Substitutions in a minibinder against ribosomal protein bS6

The target is small ribosomal subunit protein bS6 from Spirochaetota.

Target sequence: MENTYEIIIIFNKKEELFKKNLEEIKKYLEKIQAHIVSEDDMGIKELAYEVKNNRDGHYYLINFTVSSLKIIELNNMIRLNEEIIRHLVVKN

Starting minibinder: QPPPNFKIPLPDSPAGKELKDDLKKIKLEHEVTKDDVLKLIRKYPGHFIPDEGYGVIIGGITDEDVKKVVSLLN

The predicted pose of the binder on its target:
């Protein structure tokens, strides 16, 4: 059974790291056979506090569908990527 | 191991004030819904991510989550 989810990712503000790791996120989604529904580039925003020596981050929103059984696997892949500052997955 | 749920923001930062103002505006128009909370998460995501740096809300936003967010106005 597939569900709709959203993920909010906070990337490094440096353009090269943002582009690199956005592509990595999309590879993770492809690997779990997710289908991207929409994307929203939310831009560079301040963090509530300094995280991994960053005061800002590049915020990005992706809506996707995938089997609910794959969400923990997605989370684990993202956690292994130390260049991603923070993320949140929410079932819609 | 199960990932953390999501963090309910504390009202002690400038972004917390803006979130509370938006929440007040919603409450003036209708009972706060799960969709309202989801919109607030999209607008203020840094306030809802747990201190671990990540969260997964596998079952989605619950009625309990809505009550916790509304309680920020107390």
């Amino acid at each position: 059974m597939e569900n709709t989810y959203e993920i909010i990712i906070i990337f490094n503000k440096k353009e090269e790291l943002f582009k690199k790791n956005l592509e990595e996120i999309k590879k993770y989604l492809e690997k779990i056979q997710a289908h991207i529904v929409s994307e929203d580039d939310m831009g560079i925003k301040e963090l509530a506090y300094e995280v991994k020596n960053n005061r800002d981050g590049h915020y990005y929103l992706i809506n996707f569908t995938v089997s609910s059984l794959k969400i923990i696997e997605l989370n684990n892949m993202i956690r292994l990527n130390e260049e991603i500052i923070r993320h949140l997955v929410v079932k819609n | 191991q199960p990932p953390p749920n999501f963090k309910i923001p504390l009202p002690d930062s400038p972004a917390g004030k803006e979130l509370k103002d938006d929440l007040k505006k919603i409450k003036l128009e209708h009972e706060v819904t799960k969709d309202d909370v989801l919109k607030l998460i999209r607008k203020y995501p840094g306030h809802f991510i747990p201190d671990e740096g990540y969260g997964v809300i596998i079952g989605g936003i619950t009625d309990e989550d809505v009550k916790k967010v509304v309680s920020l106005l107390n």

Every structure and outcome described here is computed, and none rests on a binding measurement.

The first trial changes G to D at binder position 46, in helix 2, and is predicted to strengthen binding. The glycine only grazes target Y59. The aspartate lies against target A48 and Y59, hydrogen-bonds to both, and forms a salt bridge with target R86. An acid probably suits this spot because it finds a positive charge and hydrogen-bond donors together. D46 enters the working design.

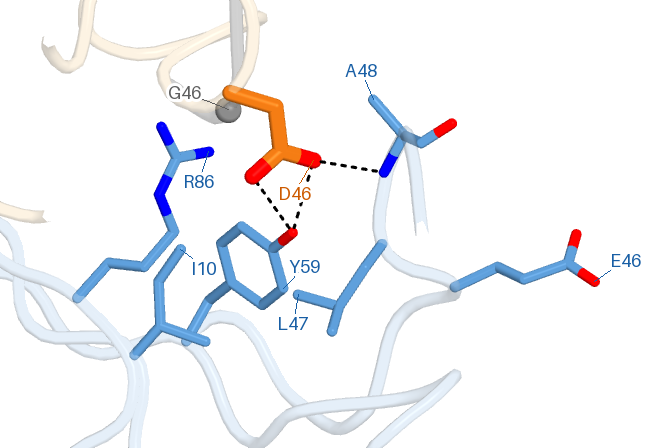
G to D at position 46, with the old residue in gray, the new in orange, and target residues including A48, Y59 and R86 in blue. These views use one predicted model apiece and draw its polar contacts as dashes; some don't hold up in repeat predictions, and the text doesn't count them.

Next door, P to M at position 45 ranks worse. Methionine keeps the proline's contacts with target I8 and Y59 and reaches target M42, but binder D46 trades contacts and loses its hydrogen bond to Y59. The long side chain may be nudging its neighbor out of place. The proline stays.

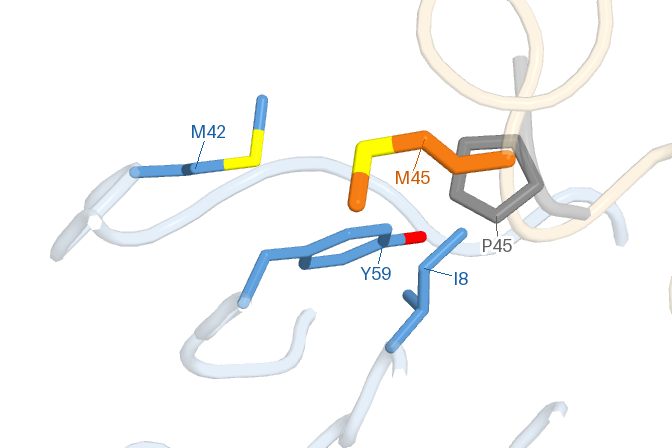
P to M at position 45, with target I8, M42 and Y59.

L to P at position 10, in a binder loop, is strongly disfavored by the calculation and is dropped. Neither residue has a steady partner on the target, yet binder L38 loses touch with target E6, and binder D46 no longer rests on target Y59. Proline may distort the loop and shift the binder indirectly.

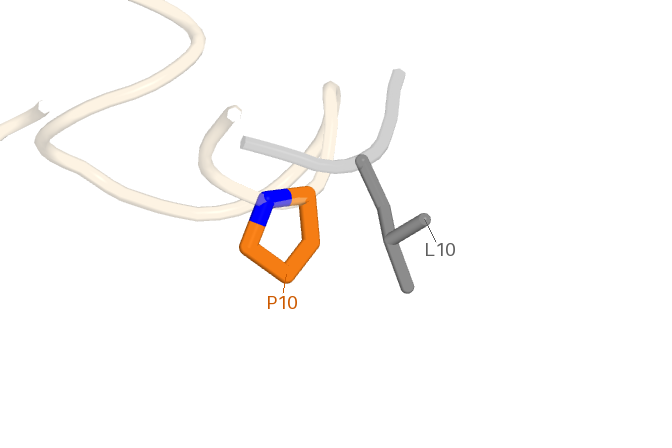
L to P at position 10, with no target residue near enough to draw.

With Y to F at position 54, in the binder's strand, predicted binding is about unchanged. Either ring lies against target N75, R79 and H87, and only the hydrogen bond to R79 disappears. The tyrosine hydroxyl therefore seems to add little. The working design keeps Y54.

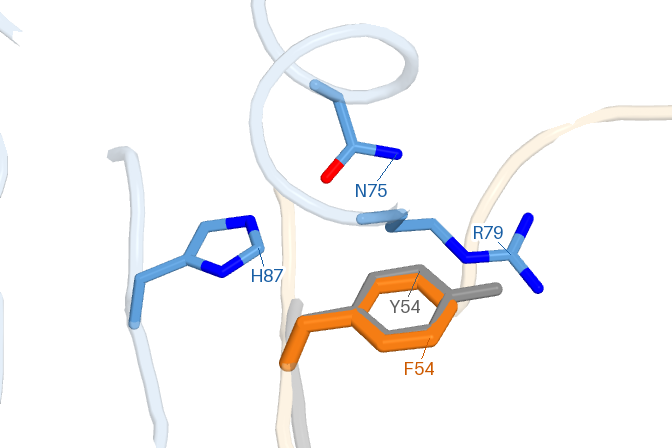
Y to F at position 54, with target N75, R79 and H87.

P to E at loop position 9 gives a much poorer predicted binder. The proline has no lasting target contact, and the glutamate merely brushes target Y49. Elsewhere, binder P3 leaves target I72 and binder D46 loses its salt bridge. The proline, which is retained, may help by stiffening its loop.

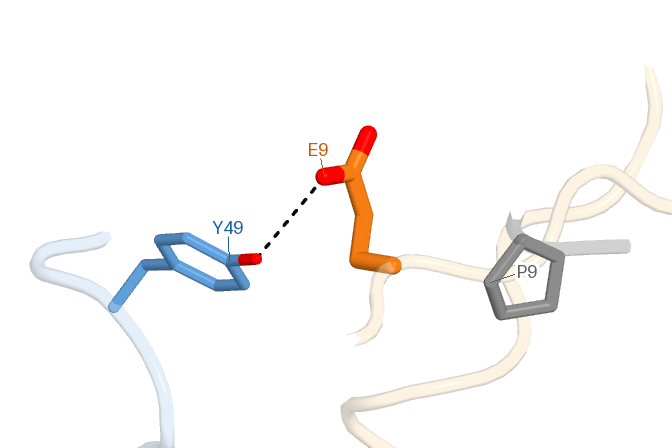
P to E at position 9, with target Y49 and the old binder overlaid on the new pose.

In helix 3, K to Y at position 68 ranks about the same and is not adopted. Neither side chain engages the target steadily, which probably explains the indifference. The contact between binder P3 and target I72 lapses at no evident cost.

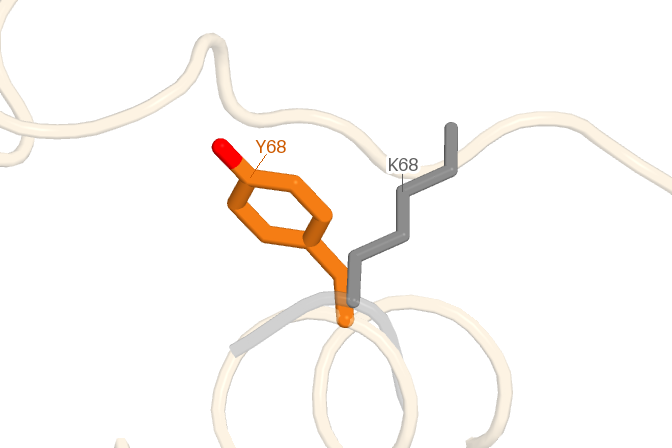
K to Y at position 68, with no target residue in drawing range.

I to F at position 49, in the loop after helix 2, is predicted to destabilize the complex greatly. The isoleucine sits against target R86 and L88, with its backbone hydrogen-bonded to R86. Phenylalanine also touches target I10 and H87, but binder positions 46 and 49 both lose their backbone bonds to R86. The ring appears to gain contact at the expense of backbone placement, and it is rejected.

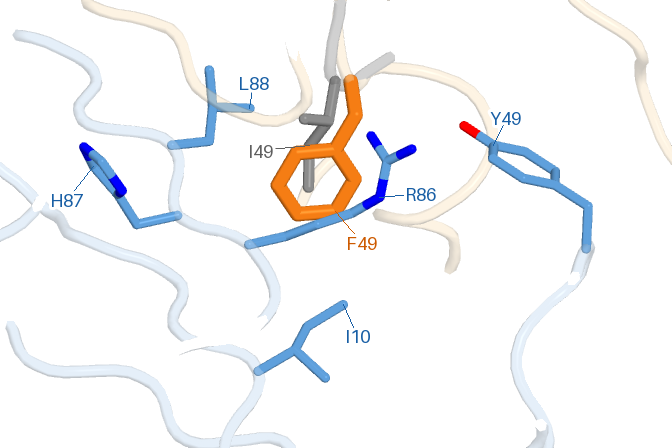
I to F at position 49, with target I10, R86, H87 and L88.

The calculation is roughly neutral toward P to D at position 3, near the binder's N terminus. Aspartate gives up the proline's contact with target I72, while binder I61 picks up target V90. Either the I72 contact is worth little or the new one offsets it. The working design is unchanged.

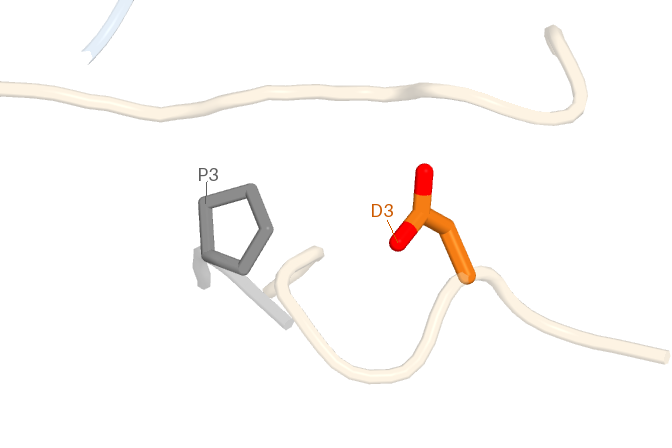
P to D at position 3, with the old binder overlaid on the new pose and no target residue close enough to show.

I to Y at position 49 ranks far worse and is discarded. The binder can no longer be placed reliably, so there are no new contacts to interpret. As with phenylalanine, the ring may fit poorly where isoleucine meets target R86 and L88.

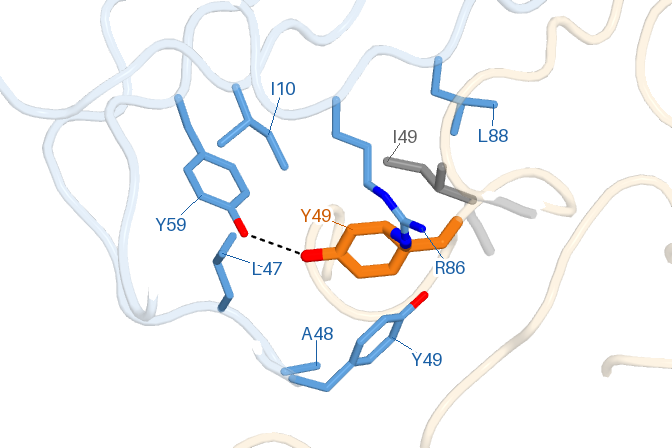
I to Y at position 49, with target residues including Y49, R86 and L88.

P to V at position 45 is predicted to stabilize the complex. Valine keeps target I8 and Y59 and adds target L88. Binder R42 now reaches target I8, and binder D46 gains target I10 and L47, although its hydrogen bond to Y59 goes. Methionine loses that bond too, so the loss alone cannot explain its poorer result. A compact, branched side chain seems simply to fit this hydrophobic patch better. V45 joins D46 in the working design.

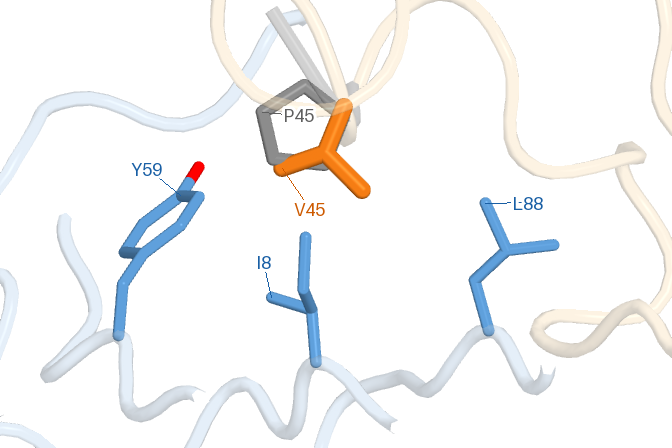
P to V at position 45, with target I8, Y59 and L88.

At the same site, V to F at position 45 is heavily disfavored by the calculation. Where valine nestles among target I8, Y59 and L88, phenylalanine yields no trustworthy arrangement of the complex. Taken with methionine, this suggests that room is limited. Valine is kept.

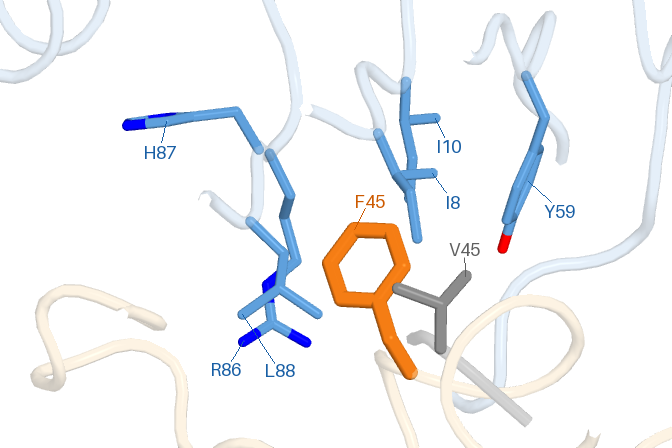
V to F at position 45, with target residues including I8, Y59 and L88.

D to L at position 46 is predicted to weaken binding. Leucine still meets target I10 and L47 and gains target Y49 and V51, but it forfeits the salt bridge to target R86 and the hydrogen bond to the target's A48 backbone. Binder I49 and P50 also lose their backbone bonds to R86. Hydrophobic contact apparently cannot replace this polar network, so D46 remains.

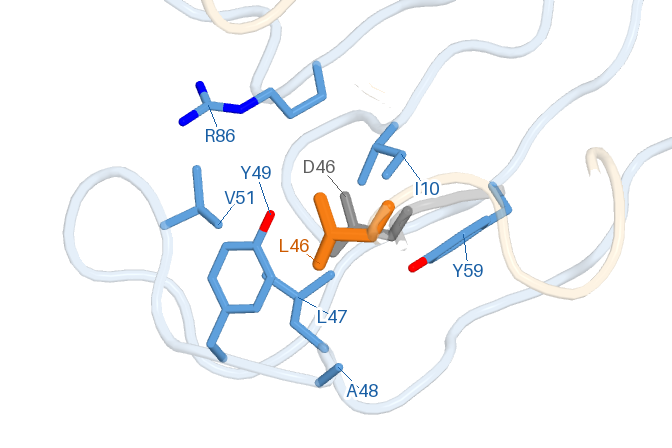
D to L at position 46, with target residues including L47, A48, Y49 and R86.

I to P at position 49 makes a far poorer predicted binder and is set aside. No dependable binding geometry emerges. Proline restricts the backbone and has less reach than isoleucine, and either property could upset the fit against target R86, H87 and L88.

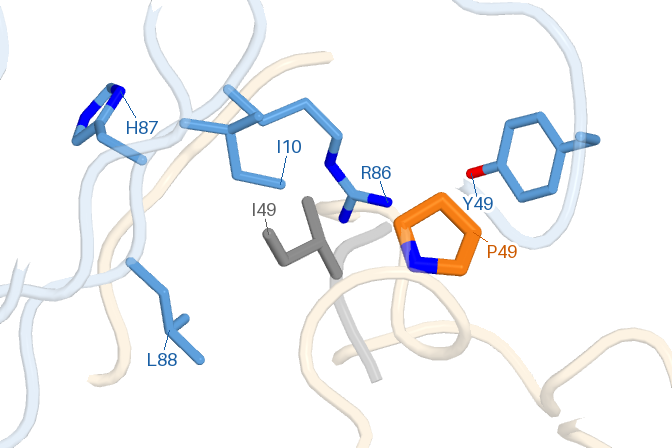
I to P at position 49, with target residues including R86, H87 and L88.

Just before the binder's strand, G to Q at position 53 ranks far worse. Glycine makes a backbone-to-backbone hydrogen bond with target H87. The glutamine backbone bonds to target R86 instead, and binder I49 loses contact with H87. Glycine, which stays, probably allows a conformation that lines the two backbones up.

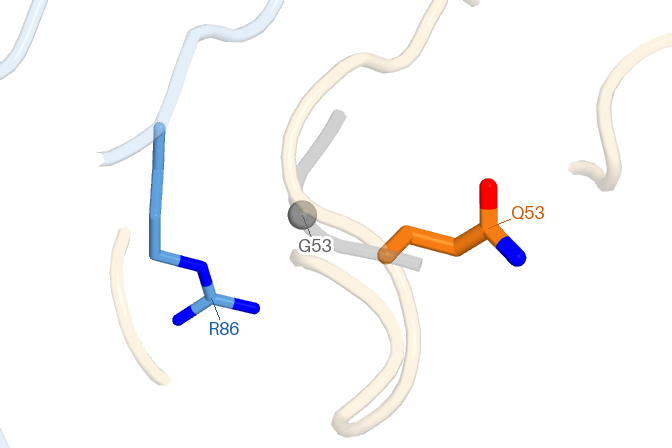
G to Q at position 53, with target R86.

D to A at loop position 51 is predicted to weaken binding sharply. The aspartate hydrogen-bonds to target Y49, whereas alanine finds no steady partner. Among other shifts, binder D46 loses its salt bridge with target R86. The bond to Y49 may anchor this whole stretch of the binder, and D51 is retained.

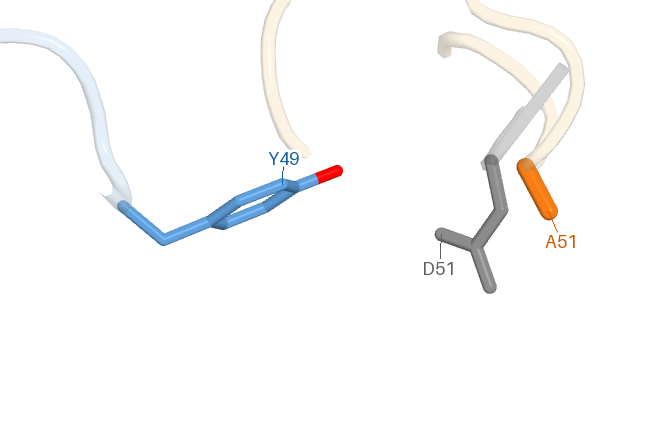
D to A at position 51, with target Y49.

The calculation strongly disfavors I to A at position 49, which is not carried forward. The binder's placement is too uncertain for contacts to be read. A methyl group is presumably too small to fill the space beside target R86, H87 and L88, so excess bulk is unlikely to be the only hazard here.

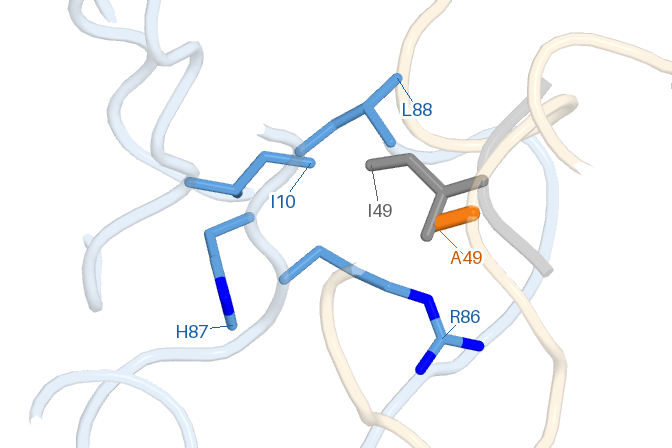
I to A at position 49, with target I10, R86, H87 and L88.

Y to V at position 54 is predicted to destabilize the complex severely. Valine touches only target R79, no longer hydrogen-bonds to it, and gives up target N75 and H87. Binder G53 also loses its backbone bond with H87. Since phenylalanine is tolerated, the broad ring is the likely requirement. Tyrosine stays.

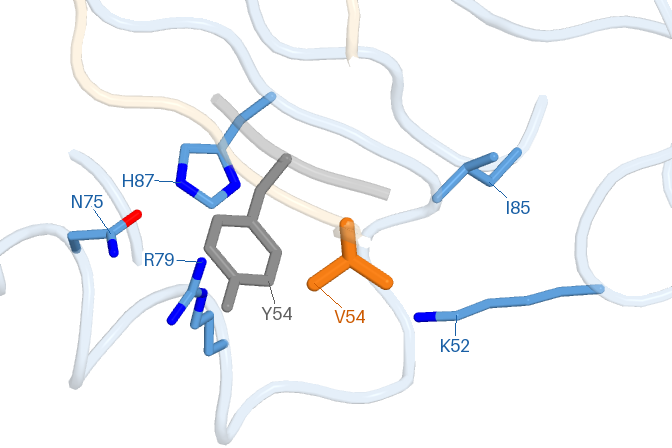
Y to V at position 54, with target residues including N75, R79 and H87.

I to Q at position 49 ranks far worse and is rejected. Glutamine hydrogen-bonds to target Y49 but abandons target R86, H87 and L88, and the salt bridge from binder D46 breaks. A flexible polar side chain seems unable to seat the loop as isoleucine does.

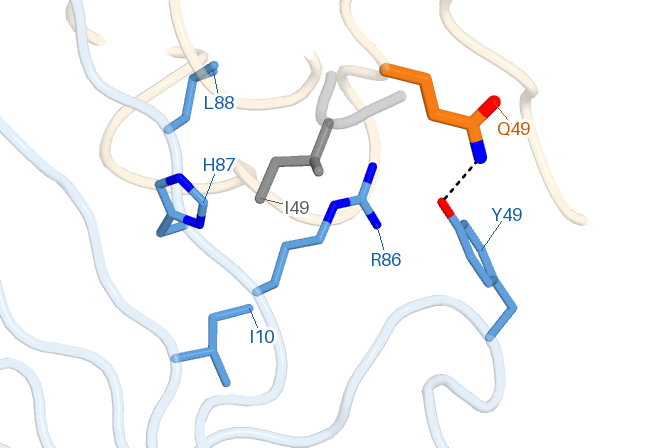
I to Q at position 49, with target residues including Y49, R86 and L88.

The best design overall carries G to D at position 46 and P to V at position 45. It ranks far better than the starting design, and its interface is predicted with confidence.

Final sequence: QPPPNFKIPLPDSPAGKELKDDLKKIKLEHEVTKDDVLKLIRKYVDHFIPDEGYGVIIGGITDEDVKKVVSLLN

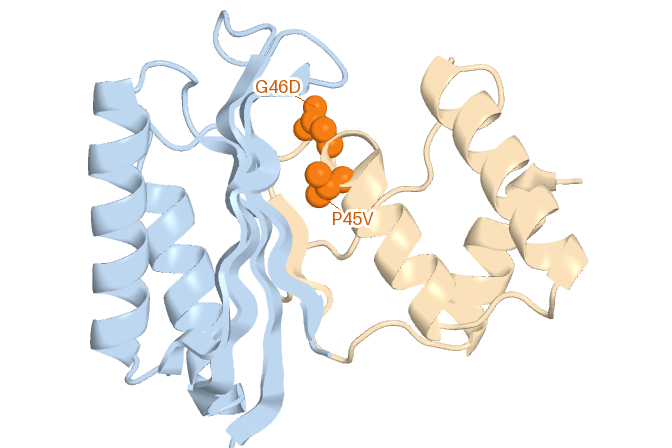
The final complex, with the target in pale blue, the binder in pale orange, and the substituted V45 and D46 as orange spheres.

Against this target, the predictions favor a compact hydrophobic residue at binder position 45, where valine meets target I8, Y59 and L88. Beside it they favor aspartate at position 46, paired with target R86 and the A48 backbone. In the following binder loop they prefer isoleucine at 49 to every replacement tried, along with aspartate at 51 for target Y49 and glycine at 53 for target H87. Position 54 appears to need an aromatic ring, with or without a hydroxyl. Binder G55 and I57 continue the modelled backbone pairing along target H87, V89 and K91, though no trial tests them.

The predictions argue against large side chains at binder position 45, against trading the acids at 46 and 51 for nonpolar residues, and against changes that disturb the bonds around target R86. They also favor keeping binder P9 and L10, which seem to matter without steady target contact, while positions 3 and 68 tolerate the substitutions tried.